The binding site on this HTH hxlR-type domain-containing protein from Alphaproteobacteria is a largely helical surface where aliphatic and aromatic side chains lie beside polar and acidic ones. A binder, here a 75-residue miniprotein, must cover the nonpolar groups while accommodating their polar neighbours. All structures and effects on binding described here are a prediction model's estimates, not measurements.

Target: MVSTPGFDAKMIDCPALVTIQLVSGKWKTRILWHLRHGEAGFGELKRALPGISPKVLTDHLDALVSDGLLKRLERKEKNVVRSAYDYSDYGRTLIPVLDALGNWGLSHRA

Starting binder: SPARELLDALRNFVEHATNIRVAVQIVHEIIMGVFGLNDPEMRRLRRELREALENGDEARAQRTMLRIIEHVMSQ

Backbone model:
């Protein structure tokens, strides 16, 4: 599915993502929103973000870790160590901002 | 109110920043995108913020961002 400029219809399912897309860019915002529910590995994140390339996802995750918003973790699955991502302690203070942006977006969509 | 909830959350995010440059940049983008104020005081505060960031003066950048948030709340 080809995204139209400035708007991704799939993000309409989450009003907070529409609002945040205007500020942070659609992929970083979707990554942050998904991780509100718990840590996730690369594969889970890629599946949650249809249309993102592995390179773009890697670049965004690296940037979010470098900015101090996410942390990279090692998890053992079936004797394989894989990377997972979660909010850093500081990054968790962004969660109330995301929630508030969602509430603001809902109020202004009525 | 949703606007007050957002501004309170932004204040907390800036106050507890461990990466002040990142926090200030994020909050600035959100405030400009949501509120869009461009009165003379806002322009002065944004200039002060840019100067602080250019000079690597993170404490000043943090204080200036808190003043921006207060200014928006007073409008």
């Amino acid at each position: 599915m080809v995204s139209t400029p400035g708007f991704d219809a799939k993000m309409i399912d989450c009003p907070a993502l529409v609002t945040i897309q205007l500020v942070s860019g659609k992929w970083k915002t979707r990554i942050l929103w998904h991780l509100r529910h718990g840590e996730a590995g690369f594969g889970e994140l890629k599946r949650a973000l249809p249309g993102i390339s592995p390179k773009v996802l890697t670049d965004h995750l690296d940037a979010l870790v470098s900015d101090g918003l996410l942390k990279r973790l090692e998890r053992k699955e079936k004797n394989v160590v894989r990377s997972a991502y979660d909010y850093s302690d500081y990054g968790r203070t962004l969660i109330p901002v995301l929630d508030a942006l969602g509430n603001w977006g809902l109020s202004h969509r009525a | 109110s949703p606007a007050r909830e957002l501004l309170d959350a932004l204040r907390n995010f800036v106050e507890h920043a461990t990466n002040i440059r990142v926090a200030v940049q994020i909050v600035h983008e959100i405030i400009m995108g949501v509120f869009g104020l461009n009165d003379p005081e806002m322009r002065r505060l944004r200039r002060e913020l840019r100067e602080a960031l250019e000079n690597g003066d993170e404490a000043r950048a943090q204080r200036t961002m808190l003043r921006i948030i207060e200014h928006v709340m007073s409008q």

Substitutions always refer to the binder. Each mutant is made from, and compared with, the best design so far, called the parent sequence.

## Mutant 1: p.Ile30Gly

Ile30, in the binder's second helix, rests against target Leu101. With p.Ile30Gly, the binder is expected to bind less tightly. Gly30 only grazes target Leu22, and the binder shifts: His16 meets target Thr93 and Val22 meets target Leu69, while Thr18 leaves target Tyr90. The new contacts apparently cannot repay the loss of a hydrophobic side chain.

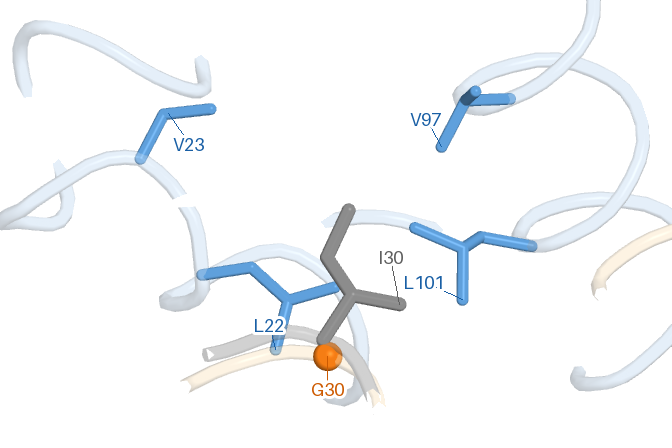
The p.Ile30Gly site with target Leu22, Val23, Val97 and Leu101; in all close-ups the old side chain is gray, the new one orange and the target blue. Throughout, dashed lines are the polar contacts of just the one model drawn; the description keeps to bonds found in a majority of the models.

## Mutant 2: p.Leu6Lys

Here p.Leu6Lys replaces a first-helix leucine that lies against target Ala100 and Leu101. Predicted binding is greatly diminished. The model finds no reliable placement for the binder, probably because a charged amine is costly to bury on this nonpolar patch.

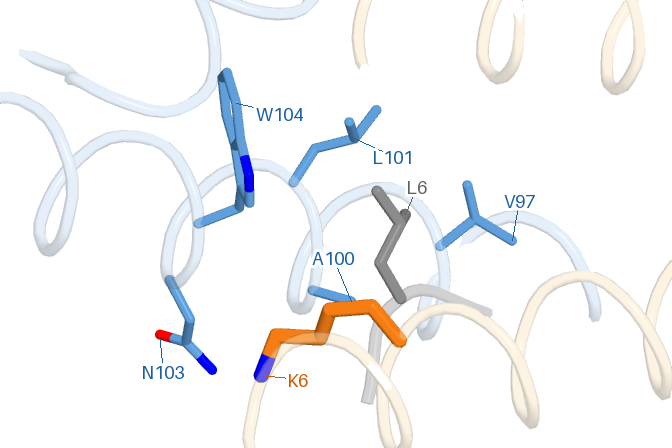
The p.Leu6Lys mutant overlaid on the parent pose, with target Val97, Ala100, Leu101, Asn103 and Trp104.

## Mutant 3: p.Phe13Leu + p.Ala23Gly

Phe13, in the first helix, nestles among target Leu69, Tyr90, Thr93 and Leu94, while Ala23, in the second, just brushes Tyr90. The double mutant is predicted to bind far less avidly than the parent sequence. Its orientation on the target is uncertain. Leucine may underfill the ring's space and glycine may loosen the helix, but the two effects cannot be separated.

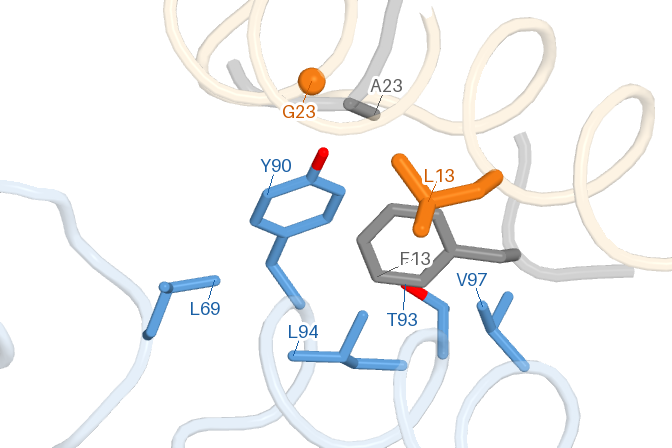
The p.Phe13Leu + p.Ala23Gly mutant beside target Leu69, Tyr90, Thr93, Leu94 and Val97.

## Mutant 4: p.Leu6Ala

When introduced into this binder, p.Leu6Ala, which shortens the side chain covering target Ala100 and Leu101, severely impairs predicted binding. Ala6 still touches Ala100 but no longer reaches Leu101. Together with the lysine result, this suggests that the position needs reach as well as nonpolar character.

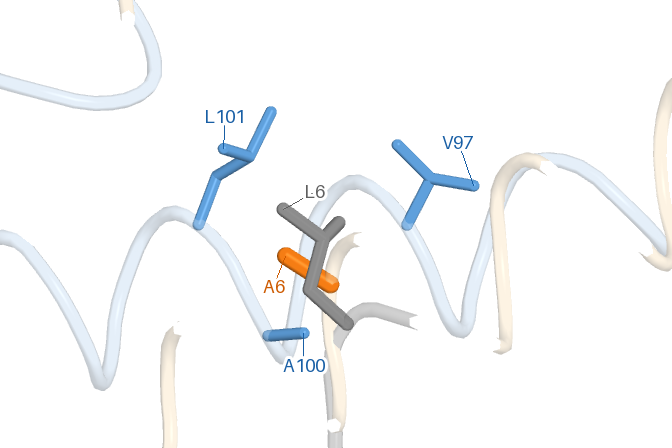
The p.Leu6Ala site with target Val97, Ala100 and Leu101.

## Mutant 5: p.Val22Thr

Val22, in the binder's second helix, sits against target Asp67. With the parent sequence as the baseline, p.Val22Thr lowers predicted affinity. Thr22 keeps the contact, so the difference probably lies in chemistry: a hydroxyl replaces a methyl and may shed water without gaining a compensating hydrogen bond.

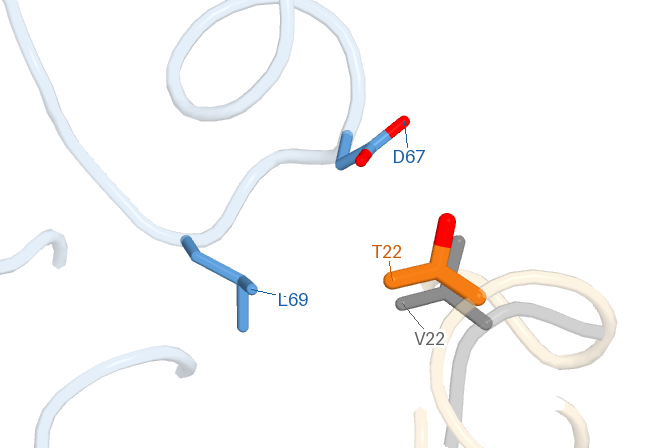
The p.Val22Thr site with target Asp67 and Leu69.

## Mutant 6: p.Ala3Tyr + p.Leu10Phe

In the first helix, Ala3 lies at the edge of target Trp104 and Leu10 presses on target Val97. The paired substitutions give a large predicted loss of affinity. No dependable complex emerges. Phenylalanine may crowd Val97, although the added tyrosine could also be responsible.

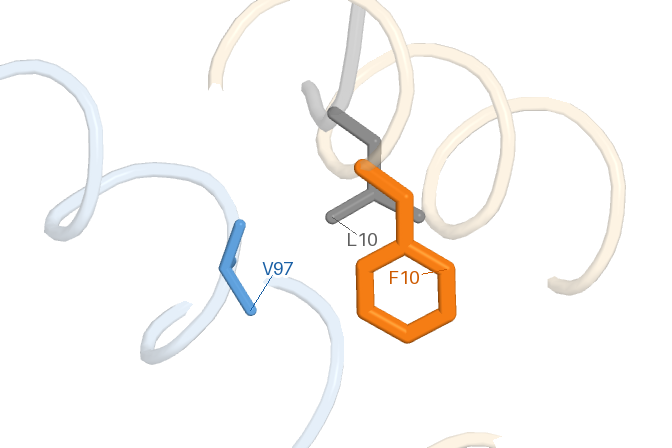
The p.Leu10Phe substitution with target Val97.

## Mutant 7: p.Phe13Asn

With p.Phe13Asn, which changes only the residue seated among target Leu69, Tyr90, Thr93 and Leu94, the binder is expected to bind much less tightly. The model cannot settle on a binding mode. A small polar amide presumably cannot replace the ring's broad nonpolar surface, a reading consistent with the earlier leucine mutant.

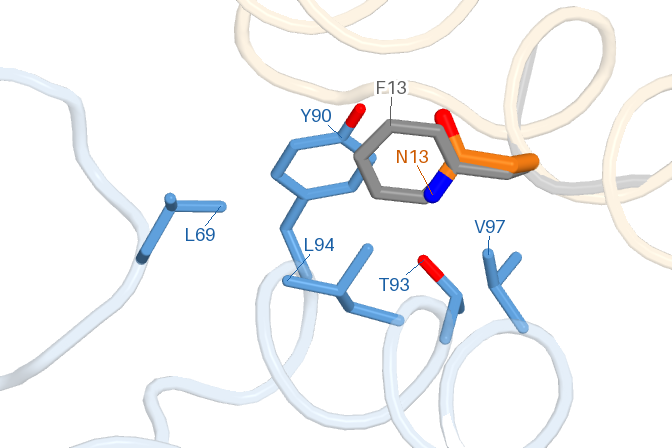
The p.Phe13Asn mutant overlaid on the parent pose, with target Leu69, Tyr90, Thr93, Leu94 and Val97.

## Mutant 8: p.Ala9Pro

Here p.Ala9Pro alters a first-helix residue that contacts target Pro96 and Val97. Predicted binding is enhanced, and this mutant becomes the parent sequence. Pro9 touches the same residues, so the contacts alone do not explain the gain. Proline usually disturbs a helix because it lacks a backbone NH, but its compact ring may fit this surface more closely than a methyl.

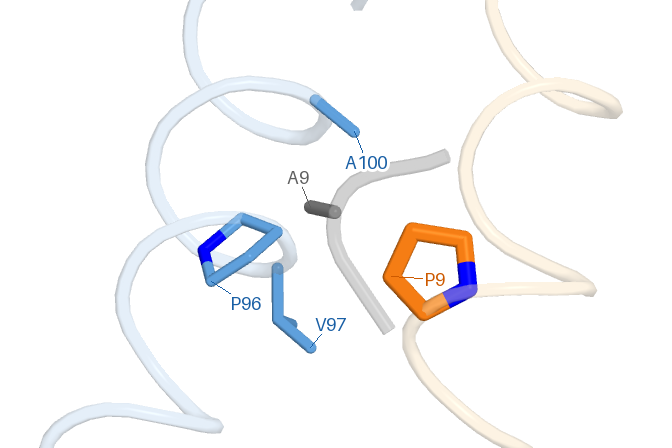
The p.Ala9Pro site with target Pro96, Val97 and Ala100.

## Mutant 9: p.His16Lys + p.Gln25Glu

His16, late in the first helix, skims target Tyr90, and Gln25, in the second, has no lasting contact with the target. The double mutant is predicted to bind more avidly than the parent sequence, and both substitutions are carried forward. Lys16 now lies against Tyr90, while Glu25 still makes no consistent contact. Lysine's methylene chain may suit the aromatic ring, but neither substitution is tested alone.

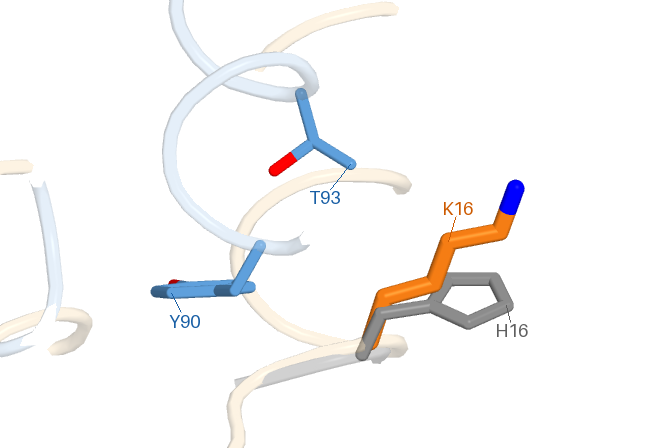
The p.His16Lys substitution with target Tyr90 and Thr93.

## Mutant 10: p.Leu6Phe

In the current parent sequence, Leu6 touches target Val97 as well as Ala100 and Leu101. Introducing p.Leu6Phe strongly impairs predicted binding. The ring keeps Ala100 and Leu101 and reaches target Trp104, but gives up Val97. Since charged, smaller and aromatic replacements all fare badly, leucine's particular shape seems to matter along with its hydrophobicity.

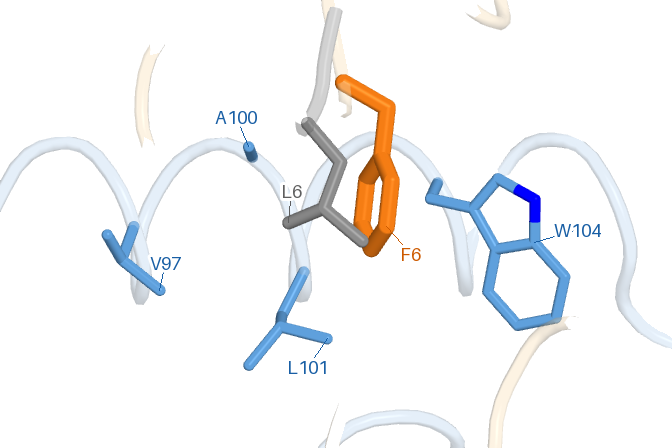
The p.Leu6Phe site with target Val97, Ala100, Leu101 and Trp104.

## Mutant 11: p.Val22Asp

Relative to the parent sequence, p.Val22Asp, at the position facing target Asp67, sharply lowers predicted affinity. The binder no longer has a well-defined position. Repulsion between carboxylates is a likely cause, adding to the penalty for polarity that threonine suggests.

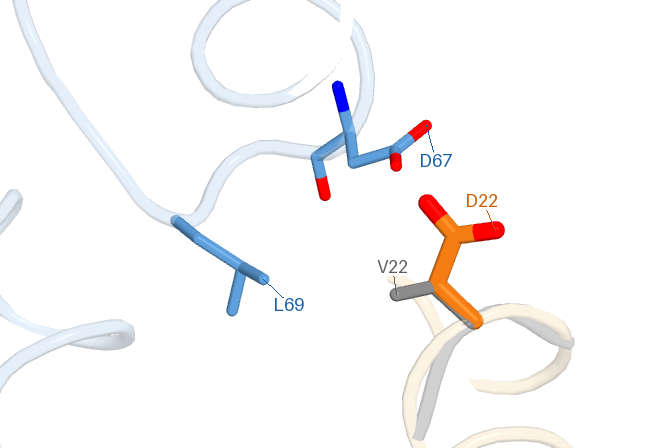
The p.Val22Asp mutant overlaid on the parent pose, with target Asp67 and Leu69.

## Mutant 12: p.Ala3Phe

Binder Ala3 makes only glancing contact with target Trp104. The p.Ala3Phe mutant shows a predicted loss of affinity. Phe3 engages the tryptophan no better, and binder Val34 loses its own contact with it. The added bulk seems to disturb existing packing without supplying any, which may also apply to the earlier tyrosine.

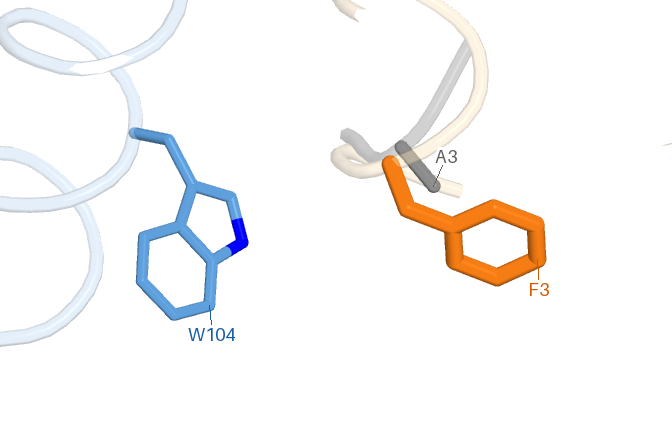
The p.Ala3Phe site with target Trp104.

## Mutant 13: p.Val27Ala

Val27, in the second helix, has no persistent contact with the target. With p.Val27Ala, the binder is expected to bind more tightly, and the substitution joins the parent sequence. Ala27 also stays clear of the target, so any explanation is indirect. Alanine favors helices more than β-branched valine does and may help the binder hold its shape.

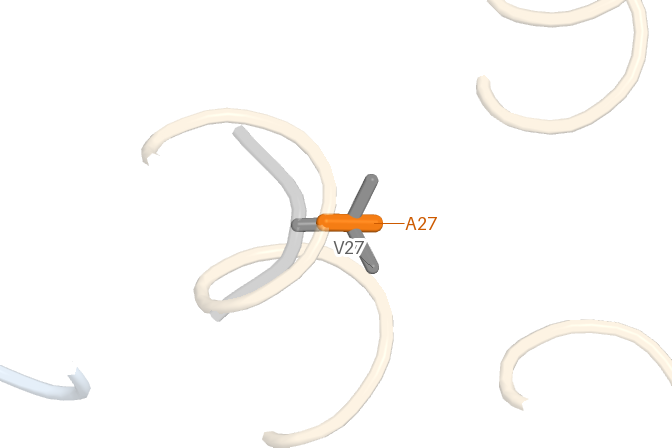
The p.Val27Ala site, with no target residue near enough to be drawn.

## Mutant 14: p.Pro9Ala + p.Lys16His

Here the starting residues replace Pro9, which contacts target Pro96 and Val97, and Lys16, which lies on target Tyr90. Predicted binding is greatly diminished. Ala9 keeps the same partners, but His16 scarcely reaches Tyr90. The binder also shifts, with Ile30 gaining target Val23 and Leu6 losing target Val97. Pro9 and Lys16 may help seat the first helix, though their separate shares in this result are unknown.

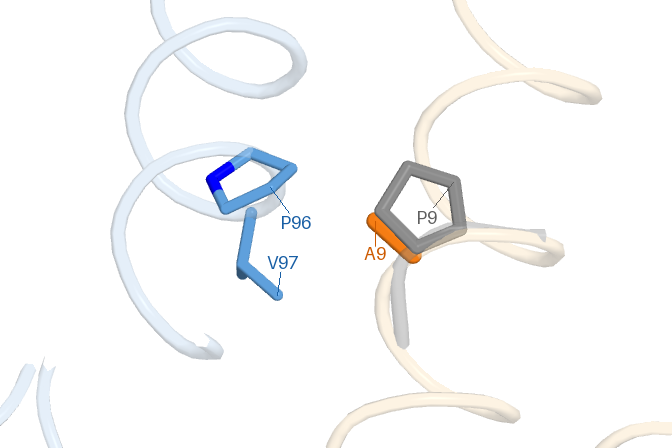
The p.Pro9Ala substitution with target Pro96 and Val97, the parent binder overlaid on the new pose.

## Mutant 15: p.Ile30Tyr

Binder Ile30 now contacts target Ile20 as well as Leu101. The p.Ile30Tyr mutant is predicted to bind far less avidly than the parent sequence. The model offers no trustworthy arrangement of the partners. Tyrosine is probably too bulky or polar for this space, whereas glycine leaves it unfilled.

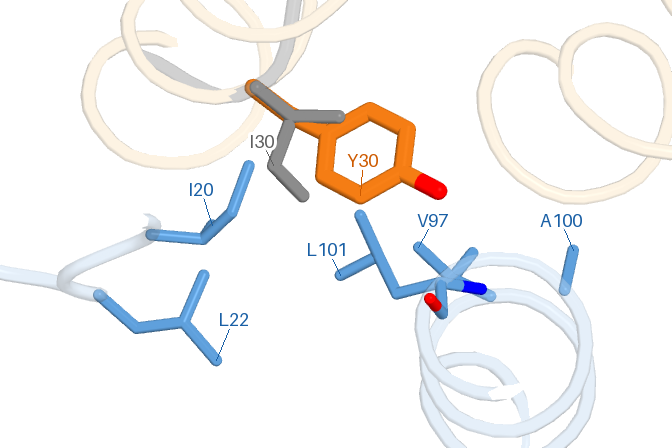
The p.Ile30Tyr mutant overlaid on the parent pose, with target Ile20, Leu22, Val97, Ala100 and Leu101.

## Mutant 16: p.Ala3Asp + p.Pro9Tyr

Binder Ala3 borders target Trp104, and Pro9 rests on target Pro96 and Val97. Introduced together, these substitutions severely impair predicted binding. The complex is left poorly defined. Tyrosine may not fit where alanine and proline do, but the new charge at position 3 could contribute too.

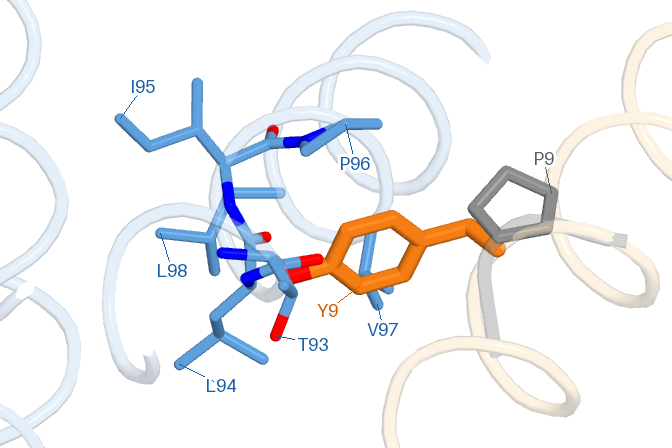
The p.Pro9Tyr substitution overlaid on the parent pose, with target Thr93, Leu94, Ile95, Pro96, Val97 and Leu98.

## What the target asks of a binder

The best design is mutant 13, carrying p.Ala9Pro + p.His16Lys + p.Gln25Glu + p.Val27Ala. It is predicted to bind far better than the starting binder, with a confidently modelled interface.

Final binder: SPARELLDPLRNFVEKATNIRVAVEIAHEIIMGVFGLNDPEMRRLRRELREALENGDEARAQRTMLRIIEHVMSQ

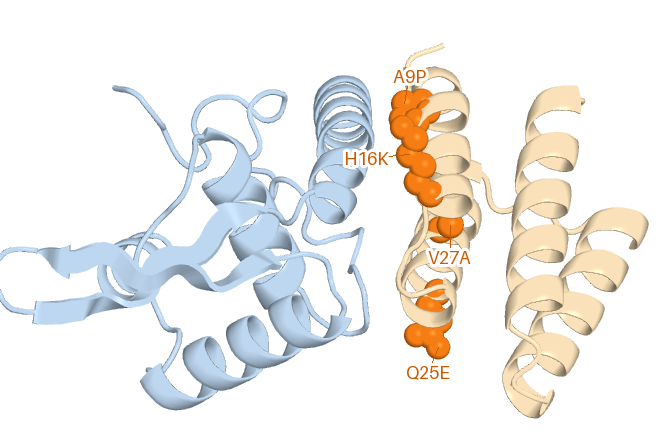
The final complex, with the target pale blue, the binder pale orange and side chains that differ from the start as orange spheres.

The predictions favor a closely fitted, mostly nonpolar interface. On the binder's first helix, this means leucine at position 6 against target Val97, Ala100 and Leu101, compact proline at 9 against Pro96 and Val97, and phenylalanine at 13 among Leu69, Tyr90, Thr93 and Leu94. Binder Leu10 also covers Val97. Target Tyr90 accepts further packing from binder Lys16, Ala17 and Thr18 and shares a hydrogen bond with the Phe13 backbone, although Lys16 is supported only in combination with other substitutions.

On the second helix, the predictions favor valine at 22 beside target Asp67, isoleucine at 30 against target Ile20 and Leu101, and alanine at 27, away from the interface. Binder Val34 covers target Trp104, and the unchanged Glu29 hydrogen-bonds to the backbone of target Gln21 and Val23.

They disfavor polar replacements at binder positions 6, 13 and 22, especially an acid facing target Asp67, and truncation at 6 or 30. Added aromatic bulk is also disfavored at 3, 6 and 30, and possibly at 9 and 10, where it is tried only alongside another substitution.